The target is a zinc finger DNA binding protein from butterflies (Papilionoidea). Its binding site combines a helical face with neighbouring strands and a lysine-rich loop.

Target sequence: MWRVISIDFLNLDSTPVKATDSFDDLTGIDAQNVTLRRFHPTASKPTTPTKPDASYTPETGRDFVLRSEFSSMIRDEIRTAIRDIFDEEFSKIKRQVLEFQESISYMNKQFEIAVSDIKLCTESTKQLEIENTALKSKVHDLEARLAQVEQDARQTNLEIHCLPEHKQENLVNTVLQLAKVVSFPLTDNDILSCNRVQKFNPKSKMPRTVICRLPSRLKRDNLLAAVLSFNKANPKQKLNTKLLGYGDAESPVYVSEHLTPANRSLHAATRIKAKEKQYKFVWVRNGKIFVRKDESSPALVIAHMDALKKLIN

The starting design is a three-helix minibinder of 66 residues: MSEPAEELREQIRMLAPDEEMDLDEKAFLLDLAWDGASEALGGRIPPEVAEEADRLFEEEEERWRR

Co-folded model of the target and the binder:
């Protein structure tokens, strides 16, 4: 008949905890190996003639009394042996239960620490995501403001492209001739500086771009407008090197606003994409790049490369 | 390859074979695109992009010379 071992027995405070013996062998309940040390017939001599012959009475009571005394002695030895084995095994079980309780308690503490750490990590991650988003927004704003400042610093300058290079060239005179060709009044005093700038592509066969600084944005804009008007009025002979007095083969000369490198790349990409999508008009105004599909369509501002993906035939 | 370099590569591939655009216009637009990409990349245009540009525009120069 199975019985639940009481908790009181498991909670006895008498458990020795020093068990280096991990040997918890329940087969150690080898009651089958418990020597029943009752059956060694010792050659014990009956020593007294007063041995009660009454134990040999003809009734089984006398014989039964002798067997009963011998049986009781053996039963007591067996009972003691069994008790000792059970006490030892219960001690081992108690010790193992306490060790398991300590292990569970330790694991519970480690689990609580892990849960707490996860909560801290989660909250830190949330804060970092908030800060990251705010910083990205601020970086985007600062980049846009910097790009605007850089472009505004160039607002009085022109880029002149495809001007043939000569070692003894006079760029001021070339710009004056350009202004004369497009019928724009310009004097030496109106050219604050005029220099070629280095190309980033060392293998480019194109002449280095000329940057010309004028006294004001208005004068820059009016010269650019004069070039545009000249090219519109002369579609078969737009501004070119022959008109500027170069003796080489006739090739076009382009005049545009002085753009930051980022806006220069965007302008090039815009012209390429607009030609692919058959947009009729691409122009730059105040450092901004515009496209328009035809005379009846609204102008679109191209502020970044992604805007070009939205152009449609 | 970085995004500015990939954009430049695509622009070169669109620009070089364009039959409606003359060589001077192509060279002008290439220089604009190259300058912007070069600044974005700190002057480090990948060699494969530079080699492709050289090849395509050498072919275009020969075609135009006719």
């Amino acid at each position: 008949m199975w019985r639940v071992i009481s908790i009181d027995f498991l909670n006895l405070d008498s458990t020795p905890v020093k068990a280096t013996d991990s040997f918890d062998d329940l087969t150690g309940i080898d009651a089958q190996n418990v020597t029943l040390r009752r059956f060694h017939p010792t050659a014990s001599k009956p020593t007294t003639p007063t041995k009660p012959d009454a134990s040999y009475t003809p009734e089984t009571g006398r014989d039964f009394v002798l067997r009963s005394e011998f049986s009781s002695m053996i039963r007591d030895e067996i009972r003691t042996a069994i008790r000792d084995i059970f006490d030892e095994e219960f001690s081992k079980i108690k010790r193992q239960v306490l060790e398991f309780q300590e292990s569970i308690s330790y694991m519970n503490k480690q689990f609580e620490i892990a849960v707490s750490d996860i909560k801290l990590c989660t909250e830190s991650t949330k804060q970092l995501e908030i800060e990251n988003t705010a910083l990205k927004s601020k970086v985007h704003d600062l980049e846009a403001r910097l790009a605007q400042v850089e472009q505004d610093a160039r607002q009085t300058n022109l880029e002149i492209h495809c001007l043939p290079e000569h070692k003894q060239e006079n760029l001021v005179n070339t710009v004056l001739q350009l202004a004369k060709v497009v019928s724009f009044p310009l004097t030496d005093n109106d050219i604050l500086s005029c220099n070629r700038v280095q190309k980033f592509n060392p293998k480019s066969k194109m002449p280095r771009t000329v940057i010309c600084r004028l006294p004001s944005r208005l004068k820059r804009d009016n010269l650019l407008a004069a070039v545009l008007s000249f090219n519109k009025a002369n579609p078969k002979q737009k501004l070119n090197t022959k008109l500027l007095g170069y003796g080489d083969a006739e090739s076009p000369v382009y005049v545009s606003e002085h753009l930051t490198p980022a806006n220069r790349s965007l302008h090039a990409a815009t012209r390429i994409k607009a030609k692919e999508k058959q947009y009729k008009f691409v122009w730059v105004r105040n450092g901004k790049i515009f496209v328009r599909k035809d005379e009846s369509s609204p102008a679109l501002v191209i502020a970044h490369m992604d805007a070009l993906k939205k152009l449609i035939n | 390859m970085s995004e500015p370099a990939e954009e430049l590569r695509e622009q070169i591939r669109m620009l070089a074979p364009d039959e409606e655009m003359d060589l001077d216009e192509k060279a002008f637009l290439l220089d604009l695109a190259w300058d912007g990409a070069s600044e974005a990349l700190g002057g480090r245009i990948p060699p494969e992009v530079a080699e492709e540009a050289d090849r395509l525009f050498e072919e275009e120069e020969e075609r135009w010379r006719r």

All structures and binding changes here are computed predictions, and none has been checked by measurement. Each mutant of the binder is built on and compared with the current lead, the best design so far.

## Mutant 1: A50D

Would A50D bind the target more weakly than the starting design, or more strongly?

Result: Probably neither; predicted binding is roughly equal. Ala50, in binder helix 3, has no steady target contact, whereas Asp50 forms a salt bridge with target Lys203. The pairing may only just repay the cost of drawing two charges out of water. The starting design stays.

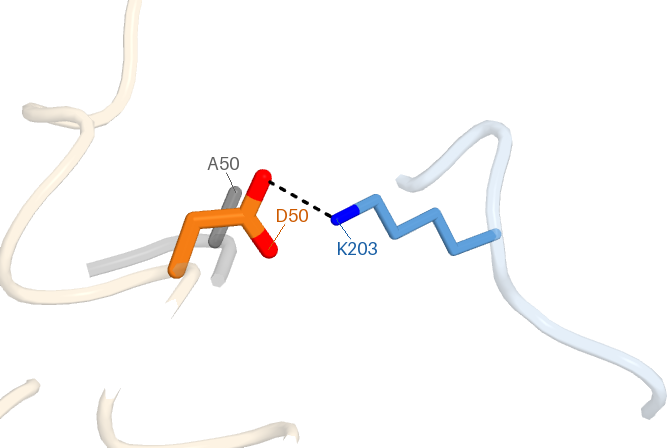
A50D beside target Lys203, with the old side chain gray, the new one orange and the target's residues blue. Dashes in these pictures mark polar contacts in a single prediction; a bond that most other predictions lack is treated as absent in the text.

## Mutant 2: D24Q

What is your call on D24Q: keep, cut or indifferent?

Result: Keep; predicted binding improves, and this becomes the current lead. In helix 2, Asp24 rests against target Pro252, while Gln24 only grazes target Cys162. Binder Asp54 gains packing against target Lys203, but binder Phe28 loses target Tyr254, and binder Asp35 loses its hydrogen bond to the backbone of target Phe200. These contacts do not readily explain the gain.

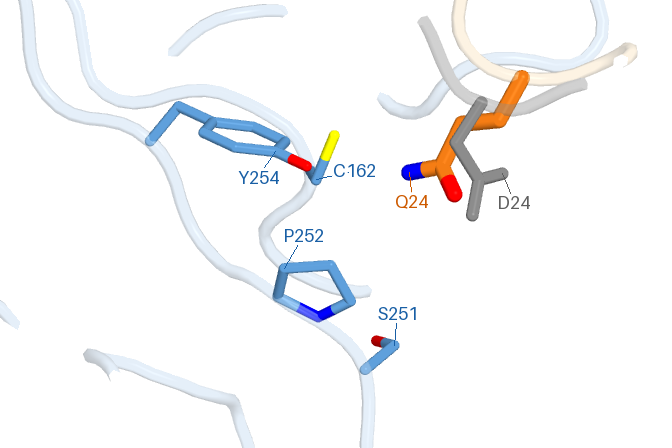
D24Q with target Cys162, Ser251, Pro252 and Tyr254.

## Mutant 3: L15R/L30F/S38V/E39A

Imagine the current lead with L15R/L30F/S38V/E39A. How would its affinity compare?

Result: Predicted affinity is far lower, and the mutant is dropped. In the lead, Leu15 of helix 1 lies against target Ile272. In helix 2, Leu30 brushes target Asn201, while Ser38 and Glu39 meet target Phe200 and Pro261, respectively. The mutant cannot be placed reliably on the target. A charged arginine beside isoleucine is one suspect among the four changes.

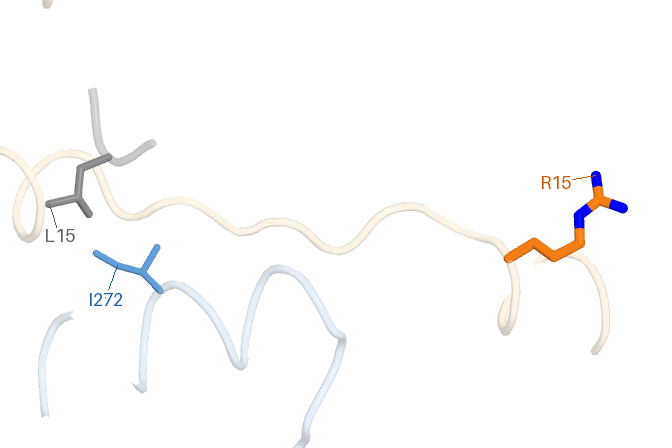
L15R near target Ile272, with the mutant laid onto the earlier design's pose.

## Mutant 4: Q24D/A50Q/D54E/L56M

How would binding shift if the binder took on Q24D/A50Q/D54E/L56M?

Result: It is predicted to stay about level, so the lead stands. Asp24 returns to target Pro252. In helix 3, Glu54 preserves the salt bridge to target Lys203, and positions 50 and 56 make no lasting contact before or after. Undoing D24Q may be offset by gains elsewhere: binder Phe28 recovers target Tyr254, and the backbone of binder Ala33 hydrogen-bonds to target Ser265.

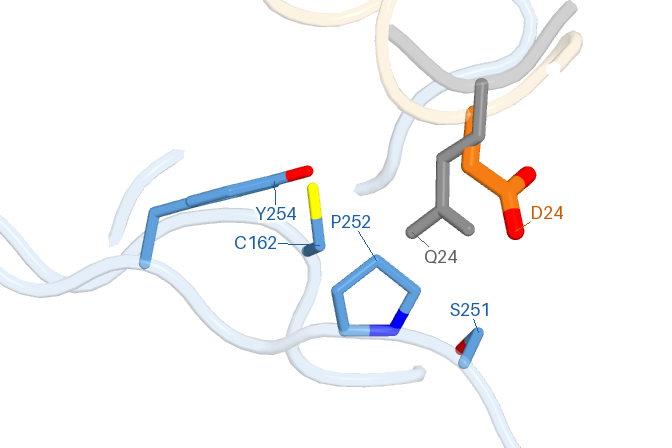
Q24D with target Cys162, Ser251, Pro252 and Tyr254.

## Mutant 5: L15Q

If the current lead acquires L15Q, which way does binding move?

Result: Sharply downward, the prediction says, so Leu15 stays. Leucine offers target Ile272 a nonpolar partner, and with polar glutamine no dependable bound arrangement emerges. This hydrophobic contact appears important, which would also fit the outcome of the mutant containing L15R.

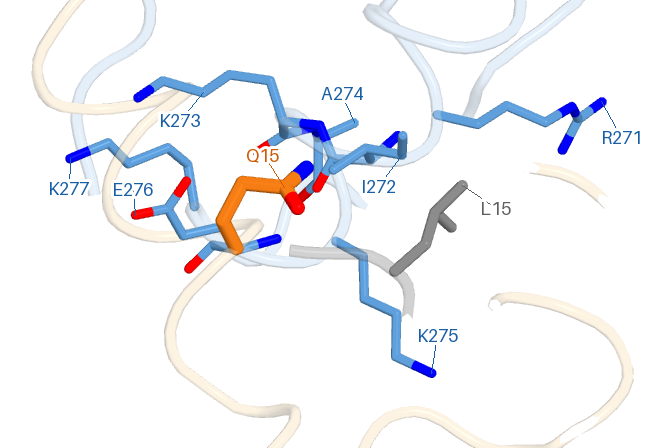
L15Q laid onto the earlier design's pose, near target residues including Ile272, Lys275 and Glu276.

## Mutant 6: F28H

Does F28H strengthen or weaken the complex?

Result: It strengthens the modelled complex and joins the lead. Phe28, in helix 2, contacts target His161, while His28 also reaches target Cys162 and Tyr254. The smaller, more polar ring may suit this partly polar patch better. Binder Met14 and Gln24 also settle against target Glu276 and Pro252, respectively, although binder Asp54 loses its packing with target Lys203.

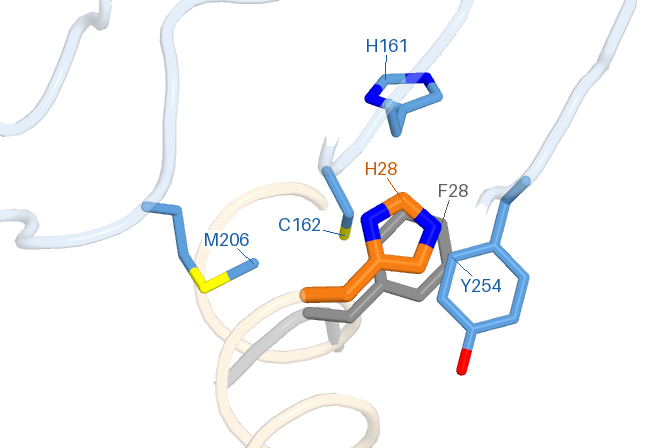
F28H among target His161, Cys162, Met206 and Tyr254.

## Mutant 7: E7H/E25A/D35E/G36D

Would E7H/E25A/D35E/G36D bind more weakly than the current lead, or more strongly?

Result: Far more weakly, by prediction, and it is discarded. In the lead, Glu7 of helix 1 touches target Met305, and Glu25 of helix 2 skims target Tyr254 and Arg271. Binder Asp35 pairs with target Arg264, and binder Gly36 shares a backbone hydrogen bond with target Pro261. A side chain at 36 could crowd that close approach, but the mutant's contacts are uncertain.

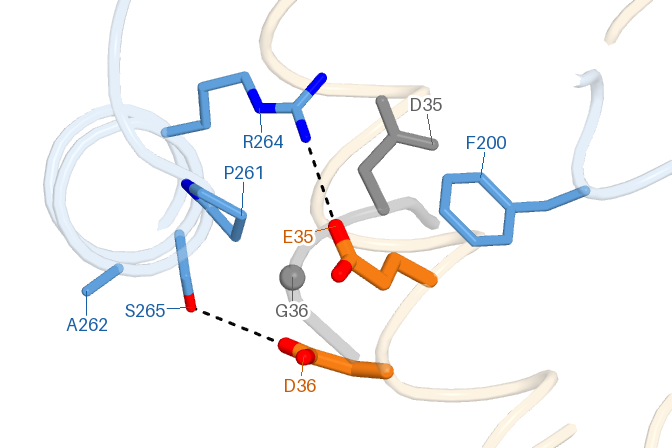
D35E and G36D with target Phe200, Pro261, Ala262, Arg264 and Ser265.

## Mutant 8: D35E

Make a call on D35E alone: keep, cut or indifferent?

Result: Cut; computed binding worsens greatly. Binder Asp35 fits against target Phe200, Pro261 and Arg264, forming a salt bridge with the arginine. Glutamate keeps the charge and adds just one methylene, yet yields no trustworthy complex. Side-chain length seems critical here, and this mutation alone could account for the previous result.

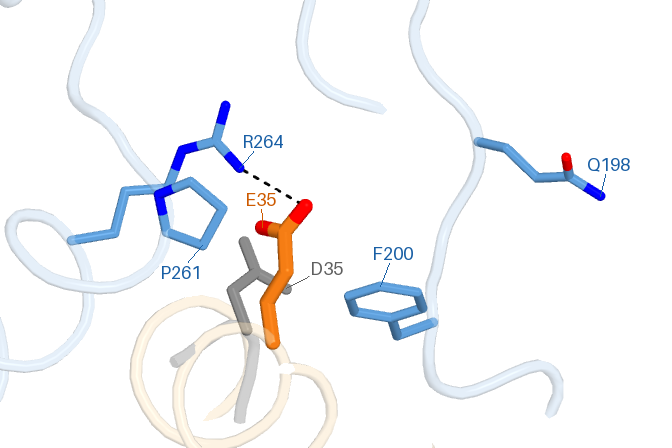
D35E with target Gln198, Phe200, Pro261 and Arg264.

## Mutant 9: D31F

Picture a binder that differs from the current lead only by D31F. How does its affinity compare?

Result: Expected affinity is much lower, so Asp31 remains. This helix 2 residue forms a salt bridge with target Lys199, hydrogen-bonds to target Ser204 and leans on target Met206. The mutant's placement is unresolved, plausibly because phenylalanine adds bulk and can make neither polar bond.

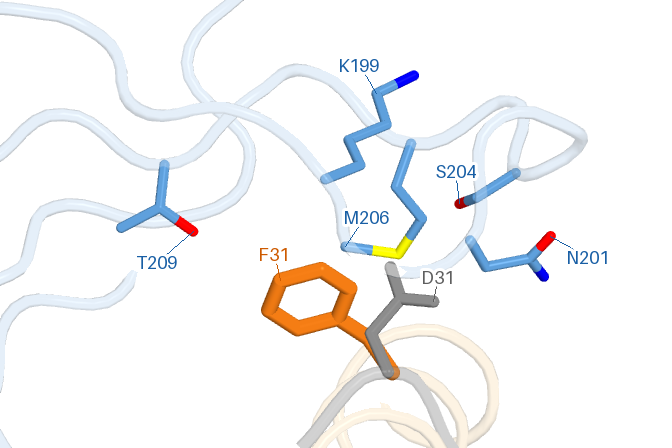
D31F with target Lys199, Asn201, Ser204, Met206 and Thr209.

## Mutant 10: M14R/E20W/H28V/S38I

How would binding shift with M14R/E20W/H28V/S38I?

Result: It is predicted to weaken greatly, and the lead is unchanged. Met14 of helix 1 lies against target Ile272, Lys273 and Glu276, and Glu20 in the binder's loop pairs with target Lys275. Binder His28 occupies the patch around target His161, and binder Ser38 meets target Phe200. With all four replaced and no reliable structure, the loss cannot be assigned to any one.

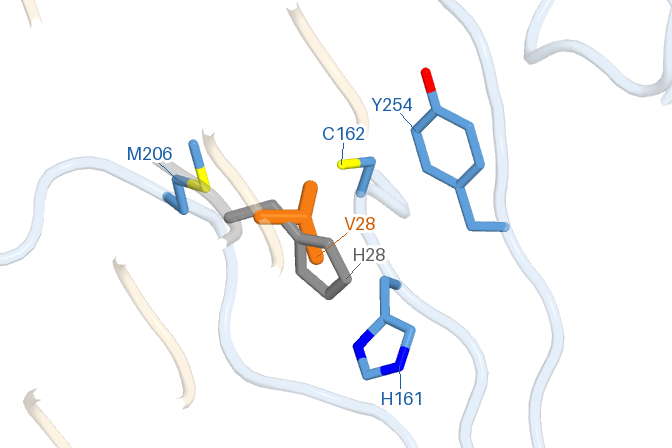
H28V among target His161, Cys162, Met206 and Tyr254.

## Mutant 11: S38E

Suppose the current lead acquires S38E. In which direction does binding move?

Result: Steeply downward in the prediction, so Ser38 is retained. This small helix 2 side chain sits against target Phe200, and the glutamate version finds no convincing fit. A longer, charged group probably suits the aromatic ring poorly. Valine and isoleucine here also appear in mutants that fare badly, though alongside other mutations.

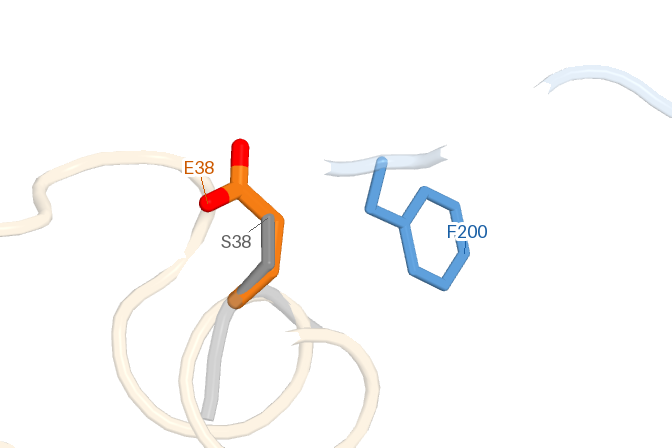
S38E beside target Phe200.

## Mutant 12: Q11M/A27V/L29Y/A33L

Does Q11M/A27V/L29Y/A33L strengthen or weaken the complex?

Result: It strengthens the predicted complex, and all four mutations enter the lead. In helix 1, Met11 keeps glutamine's contact with target Ala269 but loses target Ile272. In helix 2, Val27 stays on target Met206, and position 29 moves from target Ala268 to Arg271. Where Ala33 only brushes the surface, Leu33 covers target Ala268 and Ala269, and its backbone hydrogen-bonds to target Ser265.

Binder Asp31 and Asp35 lose some packing but keep their salt bridges. Fuller nonpolar coverage of the target helix may explain the gain, though no single mutation can be credited.

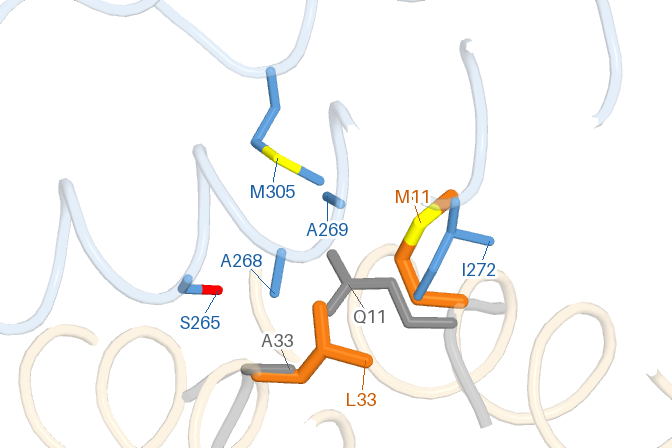
Q11M and A33L with target Ser265, Ala268, Ala269, Ile272 and Met305.

## Mutant 13: M11F/Q24S/W34H/G36I

Would M11F/Q24S/W34H/G36I bind more weakly than the current lead, or more strongly?

Result: Much more weakly, as computed, and it is set aside. In the lead, Met11 meets target Ala269, Gln24 makes only glancing contacts, and Trp34 of helix 2 lies against target Phe200 and Asn201. Shrinking that ring, or crowding target Pro261 by replacing binder Gly36, could be costly, but the mutant's position is too uncertain to tell.

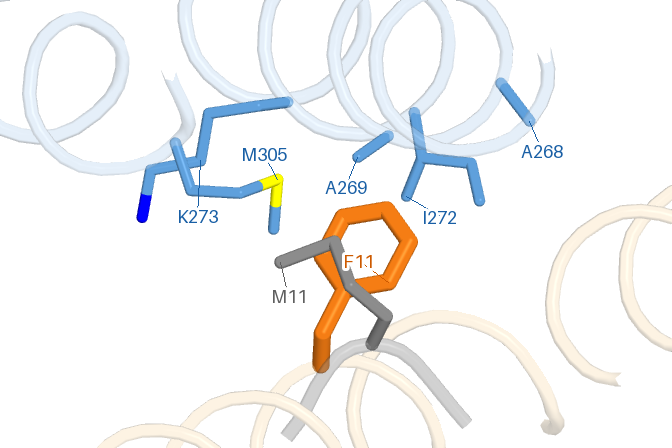
M11F laid onto the earlier design's pose, near target Ala268, Ala269, Ile272, Lys273 and Met305.

## Mutant 14: E7A/V27A/D31F/A40E

Your call on E7A/V27A/D31F/A40E: keep, cut or indifferent?

Result: Cut; predicted binding is far worse, with no credible bound structure. In the lead, Glu7 touches target Met305 near the like-charged target Asp306, Val27 meets target Met206, and Ala40 of helix 2 has no stable contact. D31F is damaging alone and is probably enough to explain this, whatever repulsion E7A might relieve.

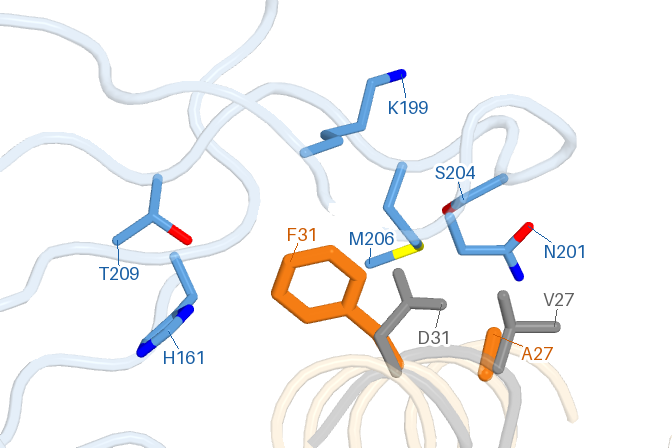
D31F and V27A with target residues including His161, Lys199, Ser204 and Met206.

## What this target wants

The best design overall is mutant 12, which carries Q11M/D24Q/A27V/F28H/L29Y/A33L relative to the start. It is predicted to bind far better than the starting design, with a confidently modelled interface.

Final sequence: MSEPAEELREMIRMLAPDEEMDLQEKVHYLDLLWDGASEALGGRIPPEVAEEADRLFEEEEERWRR

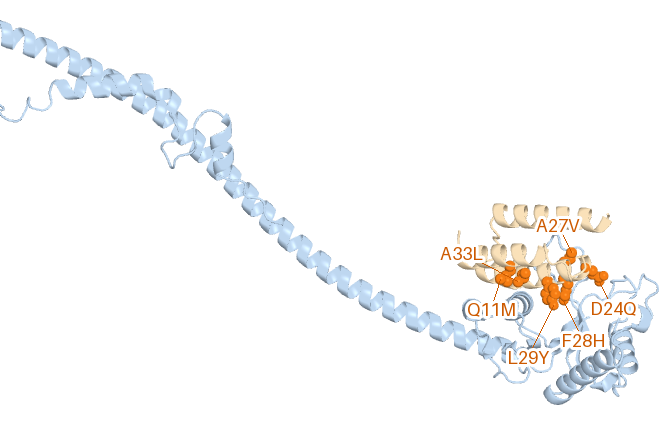
The whole final complex, with the target pale blue, the binder pale orange and side chains that differ from the start as orange spheres.

The predictions favor an interface carried by binder helix 2. It needs aspartate at 31 for target Lys199 and Ser204, and aspartate at 35 for target Arg264. Histidine is preferred to phenylalanine at 28, beside target His161 and Tyr254, and a small serine suits 38, against target Phe200. At the edge, neutral Gln24 is favored for unclear reasons. Binder Trp34 and Gly36 look worth keeping, though neither is tested alone.

Along the target helix, the predictions favor nonpolar cover: binder Leu15 on target Ile272, and Met11, Tyr29 and Leu33 nearby, supported only as a group with Val27. They argue against a polar residue at 15, aromatic bulk at 31 and glutamate at 35 or 38, and they give no clear reward for an extra salt bridge from helix 3.